# Substitutions in a minibinder for a Bacteroidales response regulator

The starting design is a helical minibinder of 69 residues, and modelling cannot say reliably how it sits on its target, a response regulator transcription factor from Bacteroidales.

Target sequence: MKILVIEDEQPNFLRLKKLLSEIDPKCTIDGPLVSQTAVREYFLQGYAPDIVISDIRLSDGLVFDAFDEMNVNTRIIFTTAYSEYAVKAFNYNSIHYLLKPIVREELAAAIDKALRQNPERLSDILPLAGQPVRKRFLVPWRDGFEIVKVEDVAYLSHDCGTLRLFLNSGASFPLEMTIDDCESQLPPEMFFRANRQYIVNINSIRKLVSFWDRKIKVVLTDFPEVEILVSRDKSKTLRQWLDQ

Starting design: MTEAEEELENQFFLFEVVFRRLRRQGASRERLEELVRDFRETMAGYAGRPEYEPYRRRLLRRAERLLNQ

In silico complex, binder last:
Amino acid sequence: MKILVIEDEQPNFLRLKKLLSEIDPKCTIDGPLVSQTAVREYFLQGYAPDIVISDIRLSDGLVFDAFDEMNVNTRIIFTTAYSEYAVKAFNYNSIHYLLKPIVREELAAAIDKALRQNPERLSDILPLAGQPVRKRFLVPWRDGFEIVKVEDVAYLSHDCGTLRLFLNSGASFPLEMTIDDCESQLPPEMFFRANRQYIVNINSIRKLVSFWDRKIKVVLTDFPEVEILVSRDKSKTLRQWLDQ
Amino acid sequence: MTEAEEELENQFFLFEVVFRRLRRQGASRERLEELVRDFRETMAGYAGRPEYEPYRRRLLRRAERLLNQ
């Protein structure tokens, strides 16, 4: 198994090399590649590693810029510092991320998961417009999971310390995330944070009604009993968001 | 502008911004017709009140024109 390491800090590379040798003593390790230029040169020579383990930020910019236009199929695991907290949502998009400092058990699990997947074109794993947008949730159902597409979510509600999503079908599922984190991951053209408790999908809005104290009540097509209020102060933001 | 006119114009504005947004996003004719129907029902709540009647009729015509654009 051939593993390419893209890492511009030698202590981080040496730790990763040690862990990889412990997990798979037979693996061949290429790198470290320390710059976008080195990454471009490596792949232009026609090398095809089984797995790429890559830092997101290099000294000369984001590694994604080096992957652009690269027509190479491989499996990728990103490594990132804690400050890139929202990156964990990418696990649901078939891309695995590891937080530094890298833990052996997490690295072994990431490699095992990556090997079970088909290789993907490097140019297809680039983030869009700077930030990835969540396309689906994995939710617990019986002994496994069910996939929920974000476009099927009518609204989300935080109640009694639990975030739940509600589908247009009437089904609902708990989520293991905060409403703030969920808001940051959802497509901003489709979802609006109405208040501390609710995020609404534009496609689920039946109408907007003027309400007491200059508030706006959001009436949903399939949930007429749900009372979603937008404060006077946030009503301007709602109108601006709709006008986009 | 009278209070009656302002009240109905606010209702039309809230309907219009949702309508135009959903149309830009490719909503079906049936979905857009539902929005217009809901607006007609809102305007029907003002029927029989002379202070609202000229504005109610005008805004209903505007909603129909919007649907047919």

Every structure and binding outcome here is computed, not measured. Each trial makes one substitution in the working design, the best sequence so far.

## Trial 1: Tyrosine in place of Arg31

With tyrosine in place of Arg31, on the binder's second helix, predicted binding falls. Neither version has a reliable placement, so contacts cannot explain the drop. Arg31 stays.

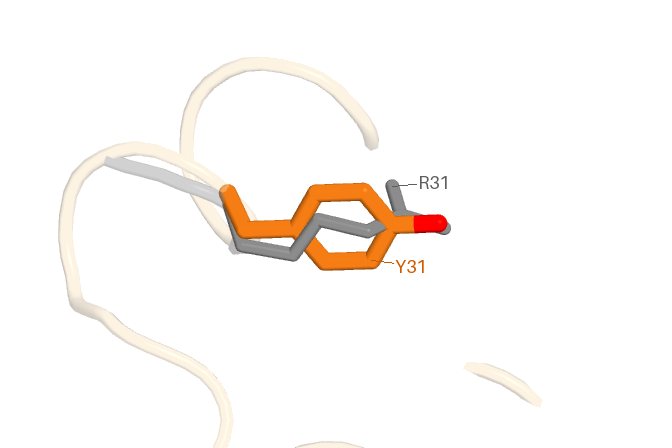
Arg31 (gray) to tyrosine (orange), with the old binder laid onto the new pose; target residues, otherwise blue, are too distant to draw. Only one of the repeated predictions is pictured each time, with dashes for its possible hydrogen bonds; the discussion ignores those that don't recur across predictions.

## Trial 2: Glutamate in place of Asn10

Glutamate in place of Asn10, on the first helix, is predicted to outperform the working design. The binder now takes a definite position, with Glu10 forming a salt bridge to the target's Arg239. Engaging that arginine plausibly helps locate the helix. Glu10 is carried forward.

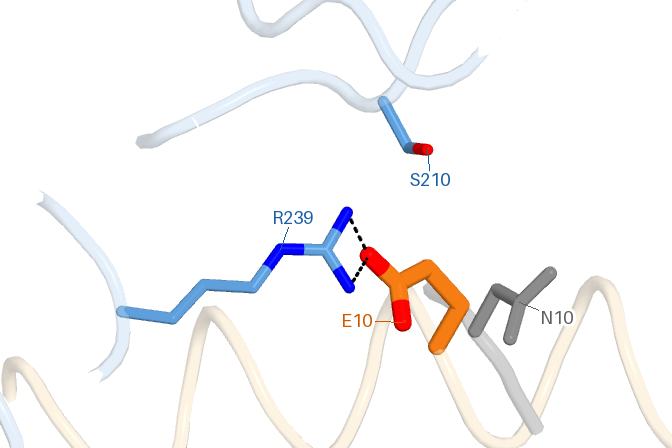
Asn10 to glutamate, beside target Ser210 and Arg239.

## Trial 3: Glycine in place of Phe13

For glycine in place of Phe13, the predicted binding outlook is strongly positive. The phenylalanine lay against target Arg239, whereas glycine makes no lasting contact. Elsewhere on the first helix, Leu14 now meets target Val209, Val17 meets target Asp243, and Arg21 hydrogen-bonds to the backbone of target Leu242. The bulky ring may have kept the helix from settling. Gly13 joins the working design.

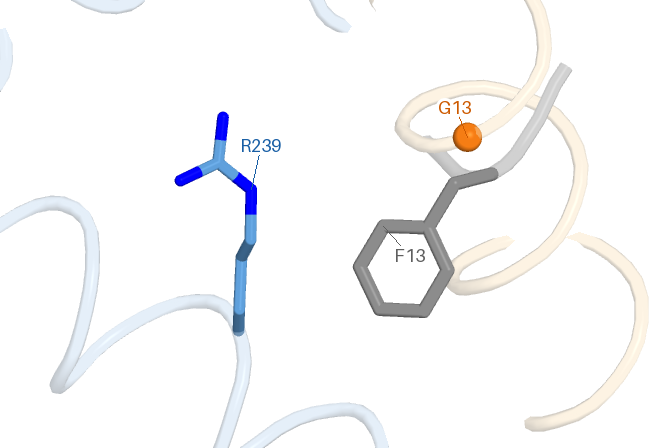
Phe13 to glycine, beside target Arg239.

## Trial 4: Glutamate in place of Leu35

Introduced into the second helix, glutamate in place of Leu35 severely compromises predicted affinity. Leucine only grazes target Ile205 and Arg206, yet the variant has no reliable placement. Leu35 may support the binder's own packing, or occupy a spot too sheltered for a charge. It stays.

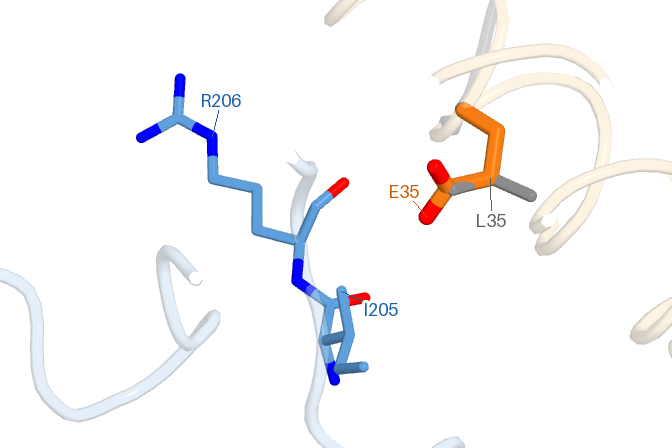
Leu35 to glutamate, overlaid on the earlier pose beside target Ile205 and Arg206.

## Trial 5: Isoleucine in place of Asp38

With isoleucine in place of Asp38, the binder is expected to hold far less tightly. This second-helix aspartate rests against target Arg206 and forms a salt bridge with it. Isoleucine cannot pair with that charge, which may be why the binder's position becomes uncertain. Asp38 is kept.

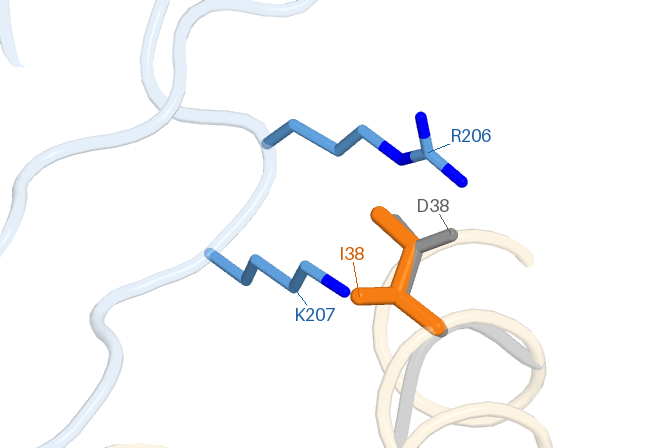
Asp38 to isoleucine, overlaid on the earlier pose beside target Arg206 and Lys207.

## Trial 6: Isoleucine in place of Leu22

With isoleucine in place of Leu22, predicted binding stays about level. Both side chains reach from the first helix to target Ile202, suggesting that either hydrophobic shape serves. Binder Gln25 and Thr42 gain hydrogen bonds to target Asn203 and Lys207, respectively, without evident benefit. Leu22 remains.

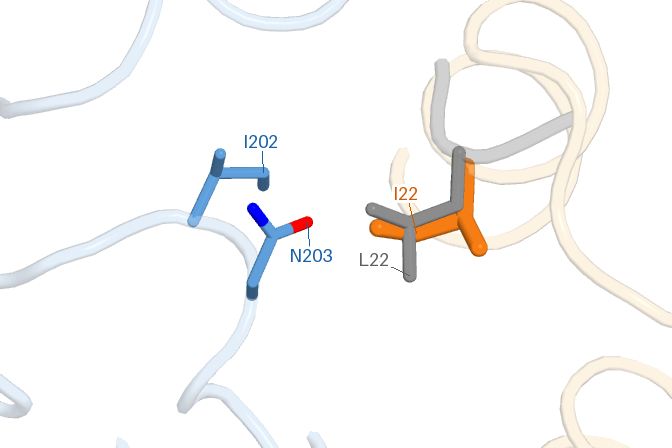
Leu22 to isoleucine, beside target Ile202 and Asn203.

## Trial 7: Tyrosine in place of Arg24

Tyrosine in place of Arg24 underperforms the working design in the predictions. From the first helix, arginine hydrogen-bonds to the backbone of Leu242, Asp243 and Gln244 at the end of the target chain. Tyrosine keeps no persistent contact, probably because it lacks arginine's flexible reach and spread of hydrogen-bond donors. Arg24 stays.

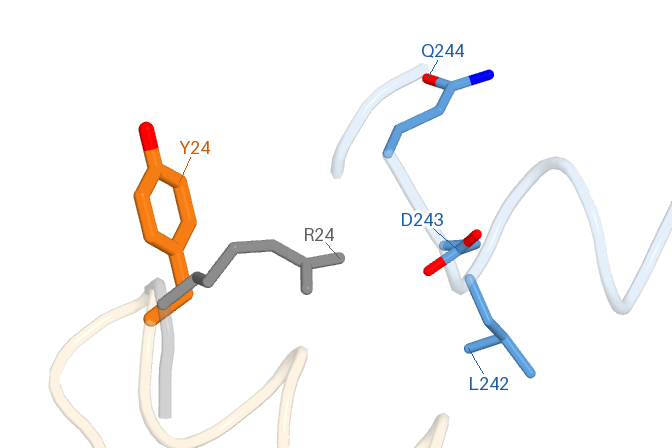
Arg24 to tyrosine, beside target Leu242, Asp243 and Gln244.

## Trial 8: Leucine in place of Gln11

The computed binding outlook for leucine in place of Gln11 is strongly negative. This first-helix glutamine merely brushes target Leu208, Val209 and Ser210, but with leucine the binder cannot be placed reliably. Such light contacts do not explain so large a loss. Gln11 is retained.

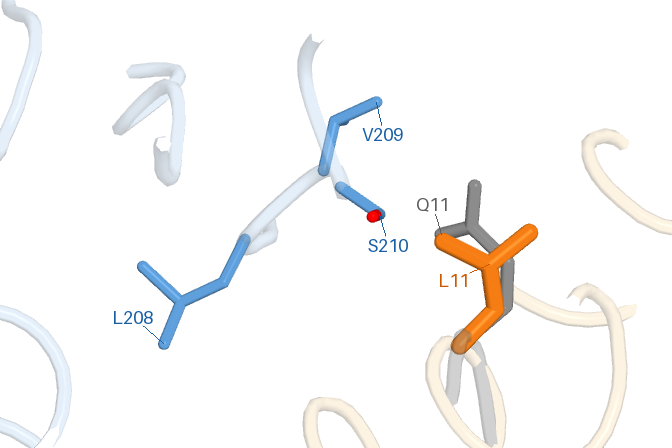
Gln11 to leucine, overlaid on the earlier pose beside target Leu208, Val209 and Ser210.

## Trial 9: Leucine in place of Val17

Introduced into the first helix, leucine in place of Val17 improves predicted affinity. Leucine keeps valine's contacts with target Leu242 and Asp243 and also reaches Arg239. Binder Gln11 now lies against target Ser210 and hydrogen-bonds to its backbone, while binder Leu14 leaves target Val209. The longer hydrophobic side chain seems to fill the space better. Leu17 is carried forward.

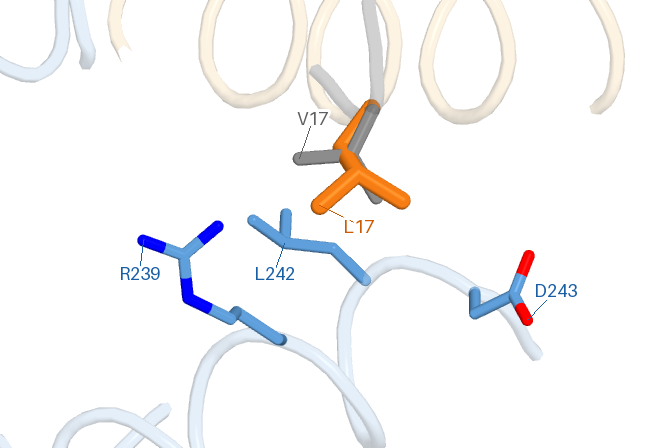
Val17 to leucine, beside target Arg239, Leu242 and Asp243.

## Trial 10: Glutamine in place of Leu14

With glutamine in place of Leu14, the design is expected to bind much less tightly. Leucine nestles against target Leu208, Ser210 and Ile216. Glutamine keeps the Leu208 contact and hydrogen-bonds to Ser210, but gives up Ile216, and binder Gln11 loses its hold on Ser210. The new bond appears to be poor compensation. Leu14 stays.

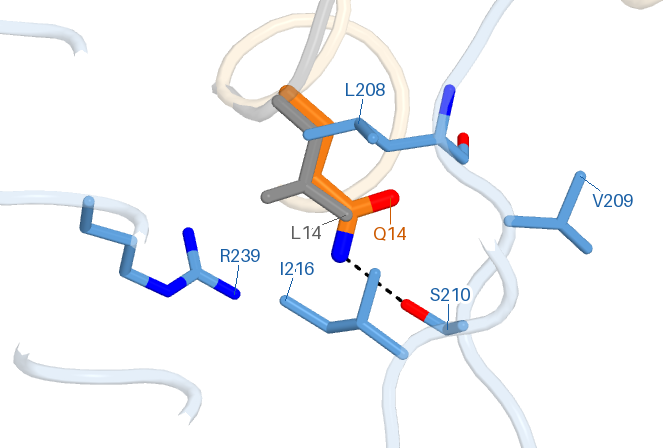
Leu14 to glutamine, with target residues including Leu208, Ser210 and Ile216.

## Trial 11: Tryptophan in place of Glu10

With tryptophan in place of Glu10, modelled binding stays roughly level. The salt bridge to target Arg239 gives way to packing against that arginine and a hydrogen bond to target Ser210. Binder Gln11 gains a hydrogen bond to the backbone of target Leu208, although it and Leu14 no longer press against Ser210. An aromatic ring can apparently engage Arg239 about as usefully as an acid. Glu10 remains.

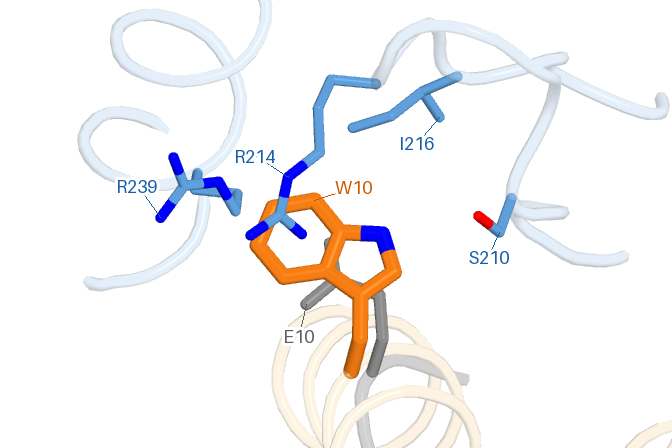
Glu10 to tryptophan, beside target Ser210, Arg214, Ile216 and Arg239.

## Trial 12: Aspartate in place of Leu14

Aspartate in place of Leu14 is predicted to underperform the working design. It still touches target Leu208 and adds a salt bridge to Arg239, but leucine's contacts with Ser210 and Ile216 disappear. Binder Gln11 again releases Ser210. As with glutamine, a polar interaction seems unable to replace the hydrophobic fit. Leu14 is kept.

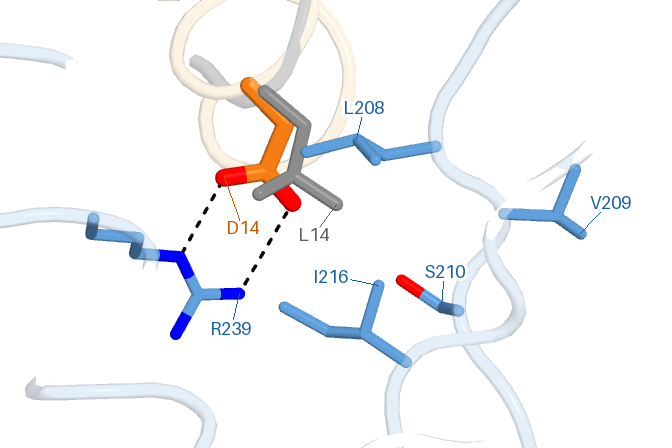
Leu14 to aspartate, with target residues including Leu208, Ile216 and Arg239.

## Trial 13: Leucine in place of Arg21

For leucine in place of Arg21, the predicted binding outlook is sharply negative. Arginine lies along target Ile202 and Trp241 while hydrogen-bonding to the backbone of Glu189 and Trp241. Leucine is shorter and its side chain cannot donate hydrogen bonds, which may explain why the variant has no dependable placement. Arg21 stays.

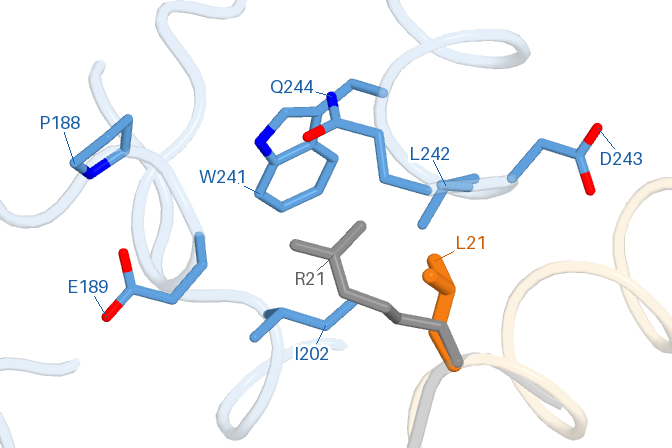
Arg21 to leucine, overlaid on the earlier pose with target residues including Glu189, Ile202 and Trp241.

## Trial 14: Aspartate in place of Glu10

Introduced into the binder, aspartate in place of Glu10 roughly conserves predicted affinity. The shorter acid still forms the salt bridge to target Arg239, suggesting some latitude in length. Binder Gln11 trades packing against target Ser210 for a hydrogen bond to the backbone of target Leu208. The working design keeps Glu10.

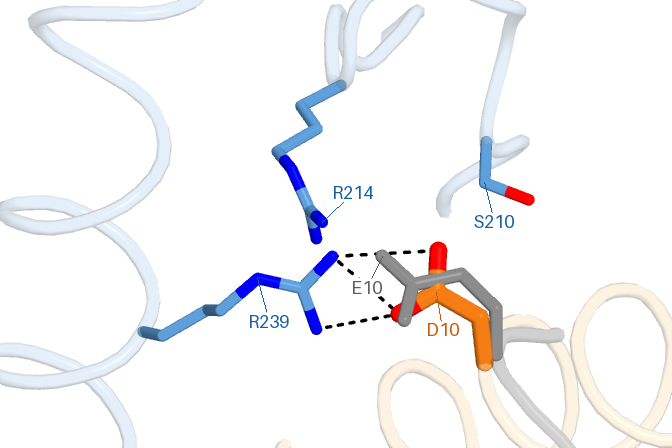
Glu10 to aspartate, beside target Ser210, Arg214 and Arg239.

## Trial 15: Serine in place of Gln11

With serine in place of Gln11, the binder is expected to hold about as tightly as the working design. Glutamine's packing and backbone hydrogen bond at target Ser210 vanish, and serine finds no regular partner. Binder Leu14 shifts from target Ser210 and Ile216 to Val209. Since serine is tolerated where leucine was not, polarity or shape may matter more than those contacts. Gln11 remains.

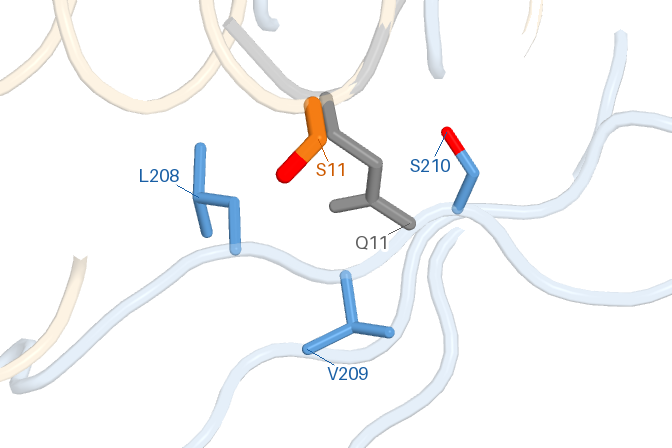
Gln11 to serine, beside target Leu208, Val209 and Ser210.

## Trial 16: Arginine in place of Leu17

With arginine in place of Leu17, predicted binding falls steeply. Leucine fits against target Arg239, Leu242 and Asp243, whereas the variant cannot be positioned with any certainty. A long, positive side chain probably crowds this spot and repels Arg239. Leu17 stays.

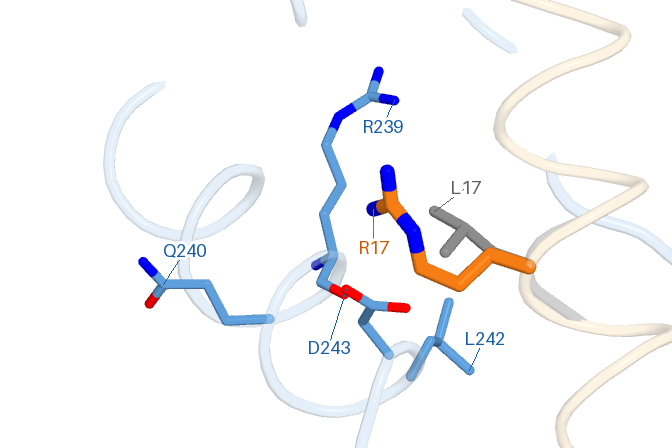
Leu17 to arginine, overlaid on the earlier pose beside target Arg239, Gln240, Leu242 and Asp243.

## Trial 17: Aspartate in place of Glu41

Aspartate in place of Glu41 approximately matches the working design in predicted binding. This second-helix glutamate forms a salt bridge with target Arg206, while the shorter aspartate makes no sustained contact. The bridge appears dispensable, perhaps because binder Asp38 already pairs with that arginine. Glu41 is retained.

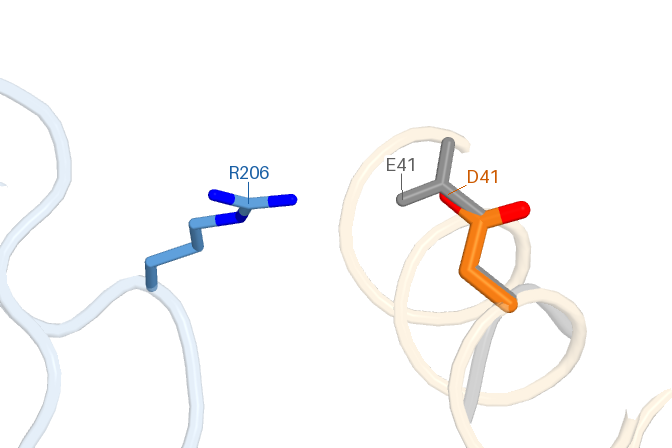
Glu41 to aspartate, beside target Arg206.

## The resulting design

The best design overall carries glutamate in place of Asn10, glycine in place of Phe13 and leucine in place of Val17. Its predicted binding is far better than the starting design's, and its interface is modelled with confidence.

Final sequence: MTEAEEELEEQFGLFELVFRRLRRQGASRERLEELVRDFRETMAGYAGRPEYEPYRRRLLRRAERLLNQ

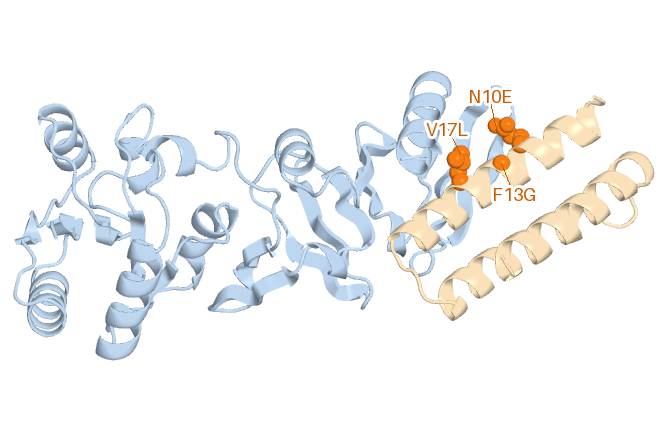
The whole final complex, with the target pale blue, the binder pale orange and the side chains that differ from the start as orange spheres.

## What this target wants from a binder

The predictions favor hydrophobic side chains at the center of the first helix: Leu14 against target Leu208 and Ile216, and Leu17 against target Arg239, Leu242 and Asp243. Nearby, glycine at position 13 does far better than phenylalanine. Position 10 benefits from a partner for target Arg239, whether glutamate, aspartate or tryptophan. Position 11 accepts glutamine or serine, and position 22 leucine or isoleucine.

They also favor arginines at binder positions 21 and 24 to bond with the target's backbone. On the second helix, Asp38 pairs with target Arg206, while the bridge from Glu41 seems optional. Binder Arg31, preferred over tyrosine, bonds to the backbone of target Asn203 and Ile205 in the final model.

The largest predicted losses, and so the first things to avoid, come from putting polar or charged side chains in place of leucines (glutamine at 14, arginine at 17, glutamate at 35) or hydrophobic ones in place of polar residues (leucine at 11 or 21, isoleucine at 38).